Mutations in an antibody Fv directed against a bacterial VOC domain-containing protein

The starting design is an antibody Fv that sits with both its heavy chain (HC) and its light chain (LC) against the target, a bacterial VOC domain-containing protein. All structures and binding effects described here are inferred by computation, not observed in experiments.

Target sequence: MIDHLHLVVQDLKASRRFYGAVLDVLGVPLGGEGEGFFWADELFVSDRHTVAQGELTGRHHLAFQAHDVAMVHAFHAAALAHGGRDNGAPGVRPYHPSYYAAFVLDPDGNNIEAVFHGPAQRSAEAVQITY

Starting design: VH: QVQLVQSGAEVKKPGASVKVSCKASGYTPTDPPINWVRQATGQGLEWMGWISPVNGRAGYAQKFQGRVTMTRNTSISTAYMELSSLRSEDTAVYYCARKPPGLVSSKFIYWGQGTTVTVSS VL: QSVLTQPPSVSAAPGQKVTISCSGSSSNIGIFYVSWYQQLPGTAPKLLIYDNDERASGIPDRFSGSKSGTSATLGITGLQTGDEADYYCGTWKNFFTPERVFGGGTKLTVL

Folding the sequences together gives this model.
Amino acid sequence: MIDHLHLVVQDLKASRRFYGAVLDVLGVPLGGEGEGFFWADELFVSDRHTVAQGELTGRHHLAFQAHDVAMVHAFHAAALAHGGRDNGAPGVRPYHPSYYAAFVLDPDGNNIEAVFHGPAQRSAEAVQITY
Amino acid sequence: QVQLVQSGAEVKKPGASVKVSCKASGYTPTDPPINWVRQATGQGLEWMGWISPVNGRAGYAQKFQGRVTMTRNTSISTAYMELSSLRSEDTAVYYCARKPPGLVSSKFIYWGQGTTVTVSS
Amino acid sequence: QSVLTQPPSVSAAPGQKVTISCSGSSSNIGIFYVSWYQQLPGTAPKLLIYDNDERASGIPDRFSGSKSGTSATLGITGLQTGDEADYYCGTWKNFFTPERVFGGGTKLTVL
Repeated sequence: MIDHLHLVVQDLKASRRFYGAVLDVLGVPLGGEGEGFFWADELFVSDRHTVAQGELTGRHHLAFQAHDVAMVHAFHAAALAHGGRDNGAPGVRPYHPSYYAAFVLDPDGNNIEAVFHGPAQRSAEAVQITY
Repeated sequence: QVQLVQSGAEVKKPGASVKVSCKASGYTPTDPPINWVRQATGQGLEWMGWISPVNGRAGYAQKFQGRVTMTRNTSISTAYMELSSLRSEDTAVYYCARKPPGLVSSKFIYWGQGTTVTVSS
Repeated sequence: QSVLTQPPSVSAAPGQKVTISCSGSSSNIGIFYVSWYQQLPGTAPKLLIYDNDERASGIPDRFSGSKSGTSATLGITGLQTGDEADYYCGTWKNFFTPERVFGGGTKLTVL
């Protein structure tokens, strides 16, 4: 459904530190890094000088997949150690049975989540394009 | 102090397989991906692939697709690289490498000591 | 197919300077960060430069990196006999295939 997401951030070095640590814990390595940008799977992150509009993405909520409860805890700890701020400790949420999540604010103040849905099937993995 | 300690040298015949281990110590053991890089005698560095110790997700260089398998055992903080259908040109030193936890760039600061694999004709 | 191209060897006397080039394409060096590694004889590679021009911790400032267009350059000033080594550039292969690639390596001889 969504092919990719582009975030425009205020301080790329701070965002690289934050997302680099968070994505490592979620088992998603960086796919590439260049002047004014980095990316991993469907996520592309840049400063305002790399995009045509030059504007910050602004306030949003982004959730990453976690495969177990331990990964949700590790996400939260890694985020707090690498420039994130607490916005909801790991725990059960009322959205459906077995919803287990943590929330942090990224360097731009955006609400970033890792969520484990319990024993569930996913309809698709990450977007991967092979030529 | 982060250390990557690899298994010892191997001598193999053509057509066999080799499995090299890389044990991480001196830090939280499971965060950044382990990368594998090899170097044939008198040749340059060649990236082979990566594995995440967190979830076992791996990616391989196109050249090695179908011959390489990377795995891990999180209980002993160890990653493995297995190369099958060995040929004489697979004779090389095999390195594991890793970035520090929490650093931004996927730069290889920590390197194992290397494992010499000799494929005798 | 296309890899990073380095000269096979360079040489200079102690105290002098050298540059080592790394040529790529618009799909790799042109958009991605370049790193440089030193490999002393019989040892594992060691990171010198990352993000085109940032020195790794503990690397003296006589080592420098730069990038222009599709080419990257490692500069070494005040050459010492201990700098005699193989030097490799590295980056991502291209945007579509998130693999890592290294240059063929440059042997530095300090005469």

Numbering is sequential along each chain. Binder residues carry HC or LC, and unprefixed residues belong to the target. HC Pro32 and HC Lys99 meet Asp24 on a target helix, the lysine through a salt bridge. CDR-H2 covers the following loop at Gly27 and Pro29, while HC Arg57 pairs with Asp41. Light-chain aromatic residues lie over the strands bearing Gly31 to Gly34, Phe37, Trp39 and Phe44. Each variant is made from, and compared with, the best design so far, called the incumbent.

1. If HC P32G + R57G + S105G is introduced, binding is predicted to weaken greatly. The mutations remove the proline ring against Asp24, the arginine paired with Asp41 and a serine that grazes Arg16 and Glu33. The variant cannot be placed reliably, so lost contacts and floppier loops are only plausible causes. The starting design remains the incumbent.

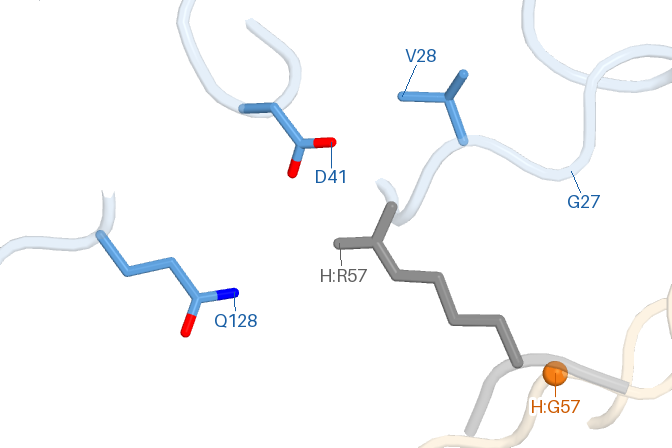
HC R57G, with the old side chain gray, the new one orange, and target Gly27, Val28, Asp41 and Gln128 blue. Throughout, dashed lines are the polar contacts of just the one model drawn; the text goes by what most predictions agree on, which may be fewer bonds.

2. For HC R57L with LC I31T + Y33T, the prediction is that binding deteriorates sharply. Leucine cannot keep the salt bridge to Asp41, and threonine lacks the ring that LC Tyr33 lays along Glu33, Gly34 and Glu35. LC Ile31 has little contact to lose. No dependable structure emerges to separate these effects, and the variant is dropped.

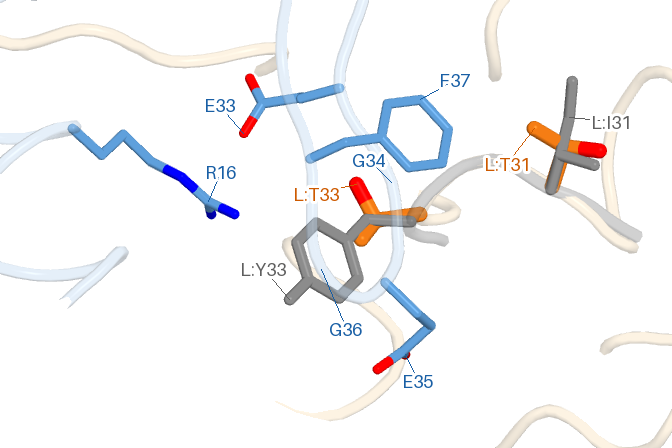
LC I31T + Y33T with target Arg16 and Glu33 to Phe37.

3. Following HC P32W, the target is expected to be bound far less well than by the incumbent. The compact proline rests on Asp24 and restrains CDR-H1. Tryptophan may crowd the helix or reshape the loop, although its placement is too uncertain to tell. Proline stays.

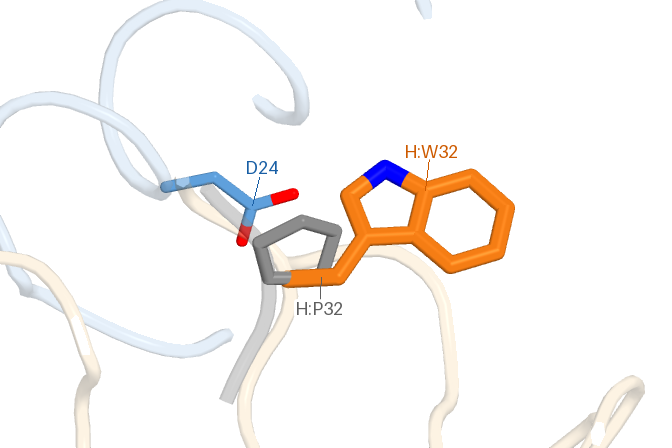
HC P32W, overlaid on the earlier design's pose, beside target Asp24.

4. LC W92F makes predicted binding stronger. Phenylalanine keeps the packing on Gly31 and Gly32 and adds Leu30. Elsewhere, HC Asn55 trades packing on Gly27 for a hydrogen bond to the Leu26 backbone, and the HC Val104 backbone gains one to Arg16. Glycines leave the strand's main chain exposed, and the smaller ring may fit this flat patch better. This variant becomes the incumbent.

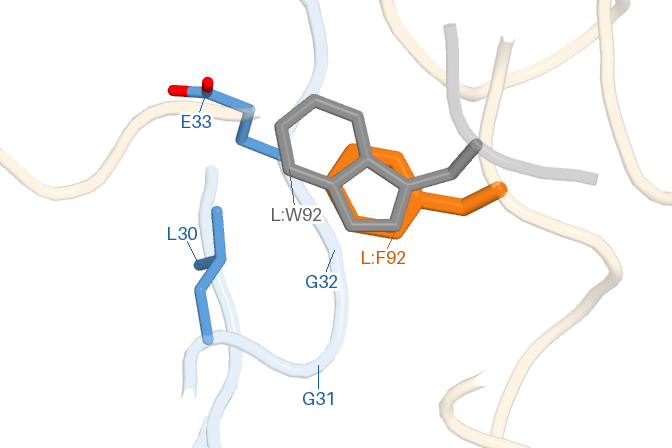
LC W92F with target Leu30, Gly31, Gly32 and Glu33.

5. HC R57H with LC F96Y is likely a major setback for modelled binding. Histidine, shorter and mostly neutral, is a poor substitute for arginine opposite Asp41. Tyrosine adds a hydroxyl to a ring that lies against His4 and Phe44. Without a trustworthy pose, either could be responsible, and neither is kept.

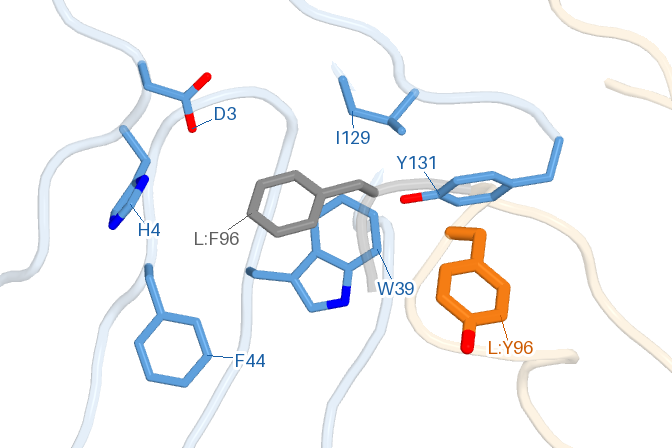
LC F96Y with target His4, Trp39, Phe44, Ile129 and Tyr131.

6. If LC I31T + T97S is introduced, binding is predicted to stay about the same. LC Thr31 settles against Phe37, which the isoleucine only brushes, while LC Ser97 remains as loosely engaged near Trp39 as the threonine it replaces. Both positions appear peripheral, and the incumbent stands.

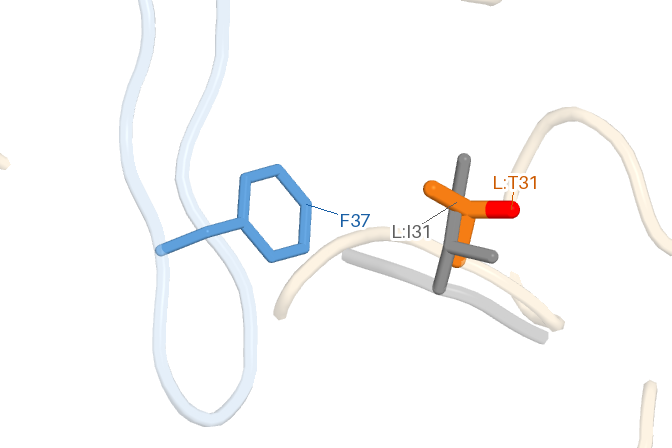
LC I31T beside target Phe37.

7. For HC V104D with LC F32L + F95L, the computed result is that binding deteriorates. HC Val104 packs against Leu30 and Phe38, whereas aspartate gives up these hydrophobic contacts and brings a negative charge near Glu33. Both leucines touch Phe37 and Trp39, but LC Leu32 loses Gly32 and Glu33, and LC Leu95 loses Phe44. Repulsion and reduced aromatic coverage may both contribute. The variant is set aside.

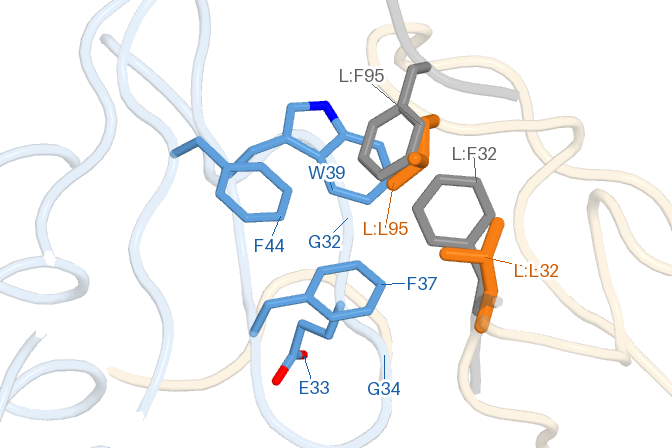
LC F32L + F95L with target Gly32, Glu33, Phe37, Trp39 and Phe44.

8. Following HC S105L with LC I31F + Y33R, the target is predicted to be bound much more weakly. Two residues with marginal contacts grow larger, and a flexible cation replaces the tyrosine along Glu33 to Glu35. Arginine might seem suited to these glutamates, but the variant has no reliable pose to show such a pairing. The incumbent is unchanged.

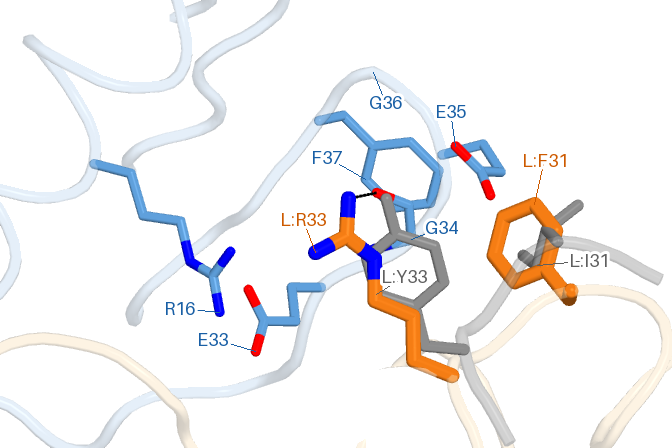
LC I31F + Y33R with target Arg16 and Glu33 to Phe37.

9. LC F32S makes modelled binding weaker. The phenylalanine covers Gly32, Glu33 and Phe37, while serine only skims Glu33 and Gly34. LC Phe95 also loses its contact with Trp39. This single mutation suggests that the ring both buries target surface and supports neighbouring packing, and phenylalanine is retained.

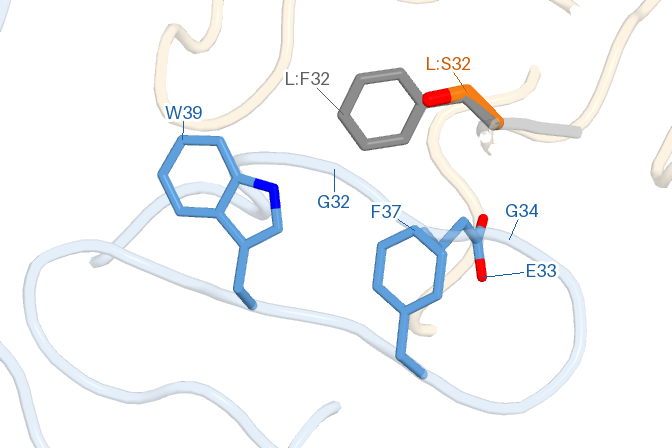
LC F32S with target Gly32, Glu33, Gly34, Phe37 and Trp39.

10. HC S105R is likely a severe setback for predicted binding. The serine lies at the edge of contact with Leu30 and Glu33. Despite the nearby negative charge, there may be too little room for arginine, though no credible bound structure is available to confirm this. The mutation is discarded.

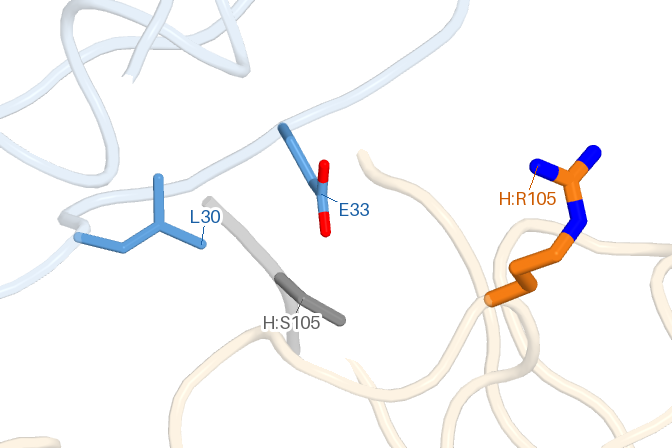
HC S105R, overlaid on the earlier design's pose, with target Leu30 and Glu33.

11. If HC L103V + V104I + S105T is introduced, binding is predicted to improve. HC Ile104 keeps Leu30 and Phe38 and extends its packing to Arg16, Tyr19 and Gly20, although the backbone hydrogen bond to Arg16 is lost. Its two mutated neighbours still make little contact. LC Tyr33 gains a hydrogen bond to Glu35, and LC Asp51 loses its salt bridge with Arg16. Better filling of the space between helix and strands is a reasonable explanation, but the isoleucine is not tested alone. All three mutations pass into the new incumbent.

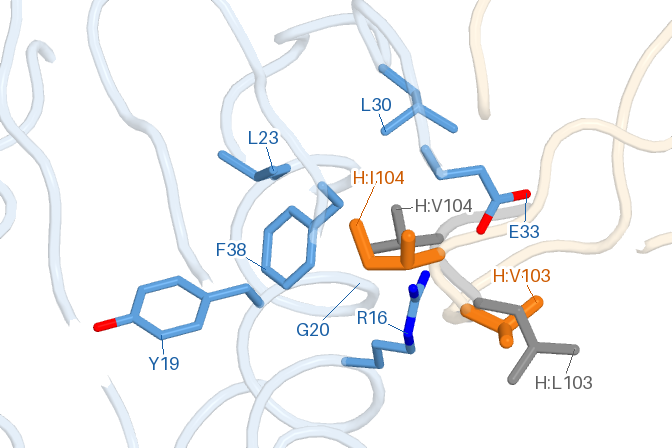
HC L103V + V104I with target Arg16, Tyr19, Gly20, Leu30 and Phe38.

12. For HC S52N with LC F95E + P98G, the expectation is that binding deteriorates. HC Asn52 adds a hydrogen bond to the Gly27 backbone, but HC Asn55 loses its own to Leu26. LC Glu95 abandons the phenylalanine's packing on Phe37, Trp39 and Phe44, and LC Gly98 scarcely reaches Trp39, where the proline rests. Uncovering this aromatic patch probably outweighs the new bond. The incumbent stays.

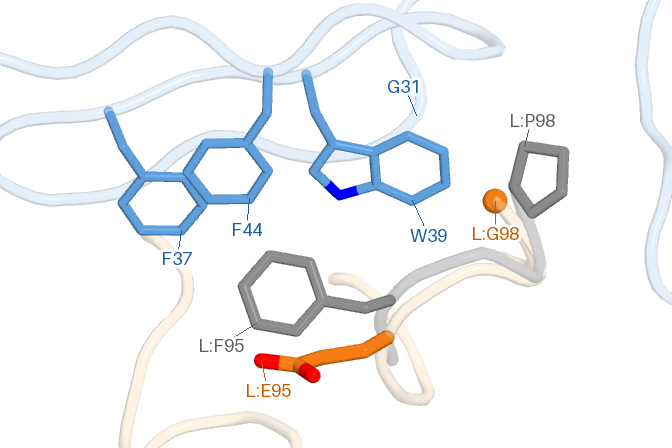
LC F95E + P98G with target Gly31, Phe37, Trp39 and Phe44.

13. Following HC I104V with LC F92W, the target is expected to be bound far less well. Both mutations restore starting residues, shortening the side chain that reaches Tyr19 and Gly20 and enlarging the ring over Leu30 to Glu33. The direction agrees with variants 4 and 11, but the pose is too uncertain for contacts to explain the size of the loss. Neither reversion is kept.

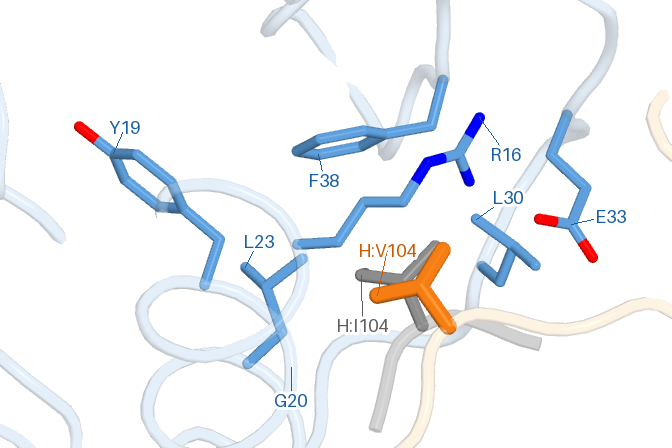
HC I104V, overlaid on the earlier design's pose, with target Arg16, Tyr19, Gly20, Leu30 and Phe38.

14. LC F32V + F92L makes computed binding much weaker. Both phenylalanines lie on the strand around Gly32 and Glu33, and both replacements leave it, valine for Phe37 and Trp39 and leucine for Trp39 alone. HC Ile104 also loses Arg16 and Tyr19. Branched side chains seem unable to replace flat rings here, even with new contacts forming elsewhere, and the variant is rejected.

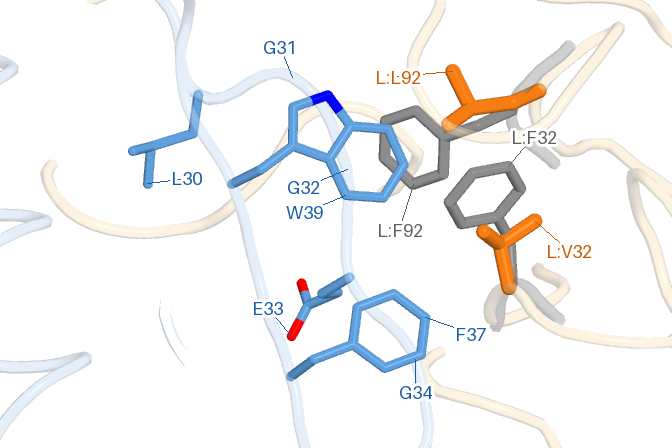
LC F32V + F92L with target Leu30 to Gly34, Phe37 and Trp39.

15. HC G102F with LC F92W is likely a large setback for predicted binding. HC Phe102 keeps the glycine's backbone hydrogen bond to Asp24 and adds packing on Ala21, Val25, Ala78 and His82. However, LC Trp92 lacks the phenylalanine's contact with Glu33, and CDR-H2 loses contacts with Leu26, Gly27 and Glu125. Variant 4 makes the tryptophan the more likely cause. The incumbent is retained.

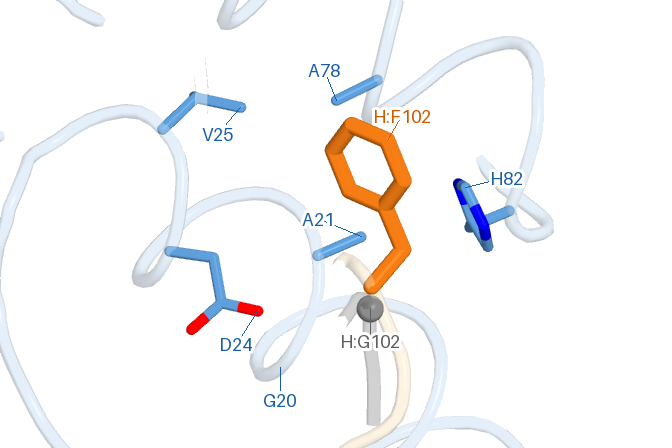
HC G102F with target Ala21, Asp24, Val25, Ala78 and His82.

16. If HC D31T + G102F is introduced, binding is predicted to improve. With LC Phe92 in place, HC Phe102 lies against Ala21, Asp24 and His82 and preserves the backbone hydrogen bond. HC Thr31 packs against Asp24, which the aspartate hardly reaches, while HC Pro32 loses that contact. The added ring and the removal of a negative charge near Asp24 may both help, but neither is isolated. This variant becomes the incumbent.

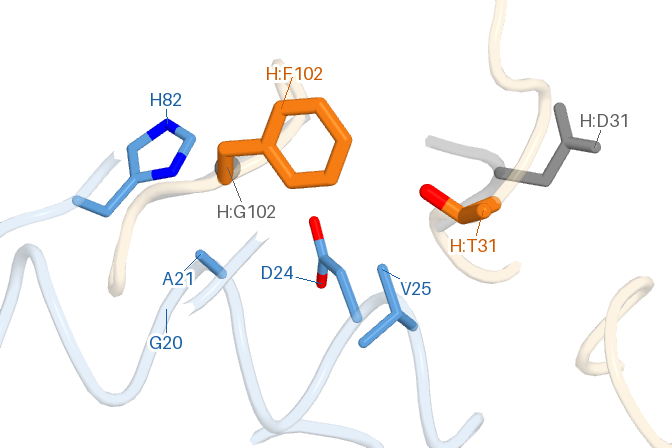
HC D31T + G102F with target Gly20, Ala21, Asp24, Val25 and His82.

17. For HC V103T, the prediction is that binding holds steady. Valine and threonine are similar in shape, and each makes only glancing contact with Arg16, Gly20, Ala21 and Asp24. The hydroxyl apparently changes little, and valine is kept.

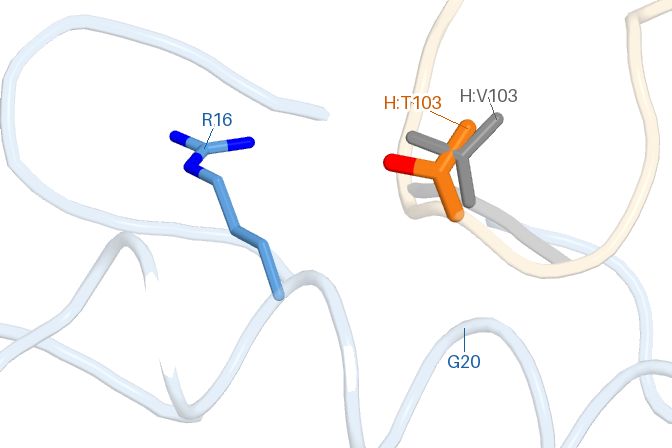
HC V103T with target Arg16 and Gly20.

The best design overall is variant 16, which carries HC D31T + G102F + L103V + V104I + S105T and LC W92F. It is predicted to bind far better than the starting design, and its interface is modelled with moderate confidence.

Final design: VH: QVQLVQSGAEVKKPGASVKVSCKASGYTPTTPPINWVRQATGQGLEWMGWISPVNGRAGYAQKFQGRVTMTRNTSISTAYMELSSLRSEDTAVYYCARKPPFVITSKFIYWGQGTTVTVSS VL: QSVLTQPPSVSAAPGQKVTISCSGSSSNIGIFYVSWYQQLPGTAPKLLIYDNDERASGIPDRFSGSKSGTSATLGITGLQTGDEADYYCGTFKNFFTPERVFGGGTKLTVL

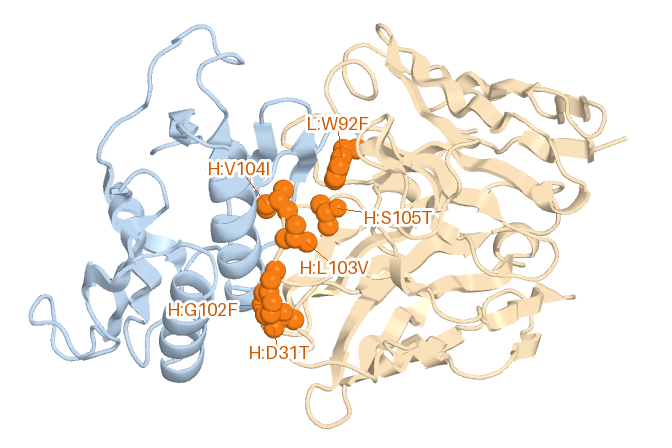
The final complex, with the target pale blue, the binder pale orange and the side chains that differ from the start as orange spheres.

On the target's strands, the predictions favor flat aromatic side chains. LC Phe32 and LC Phe92 cover the glycine-rich stretch, with phenylalanine preferred to tryptophan at the latter position. LC Tyr33 follows Glu33 to Glu35, and LC Phe95 meets Phe37, Trp39 and Phe44. Along the helix, they favor hydrophobic HC Ile104 between Tyr19, Leu30 and Phe38, aromatic HC Phe102 toward Ala21 and His82, and neutral HC Thr31 beside Asp24, although support for these comes from combined mutations. The favored polar contacts are the salt bridges from HC Lys99 to Asp24 and HC Arg57 to Asp41, and hydrogen bonds from HC Asn55 to the Leu26 and Gly27 backbone and from HC Ser106 to Glu33.

The predictions tolerate threonine at LC position 31 and HC position 103, but disfavor tryptophan at HC position 32, a long side chain at HC position 105 and loss of the ring at LC position 32. On evidence from combined mutations only, they also argue against replacing HC Arg57 or LC Tyr33, and against acidic residues at HC position 104 or LC position 95.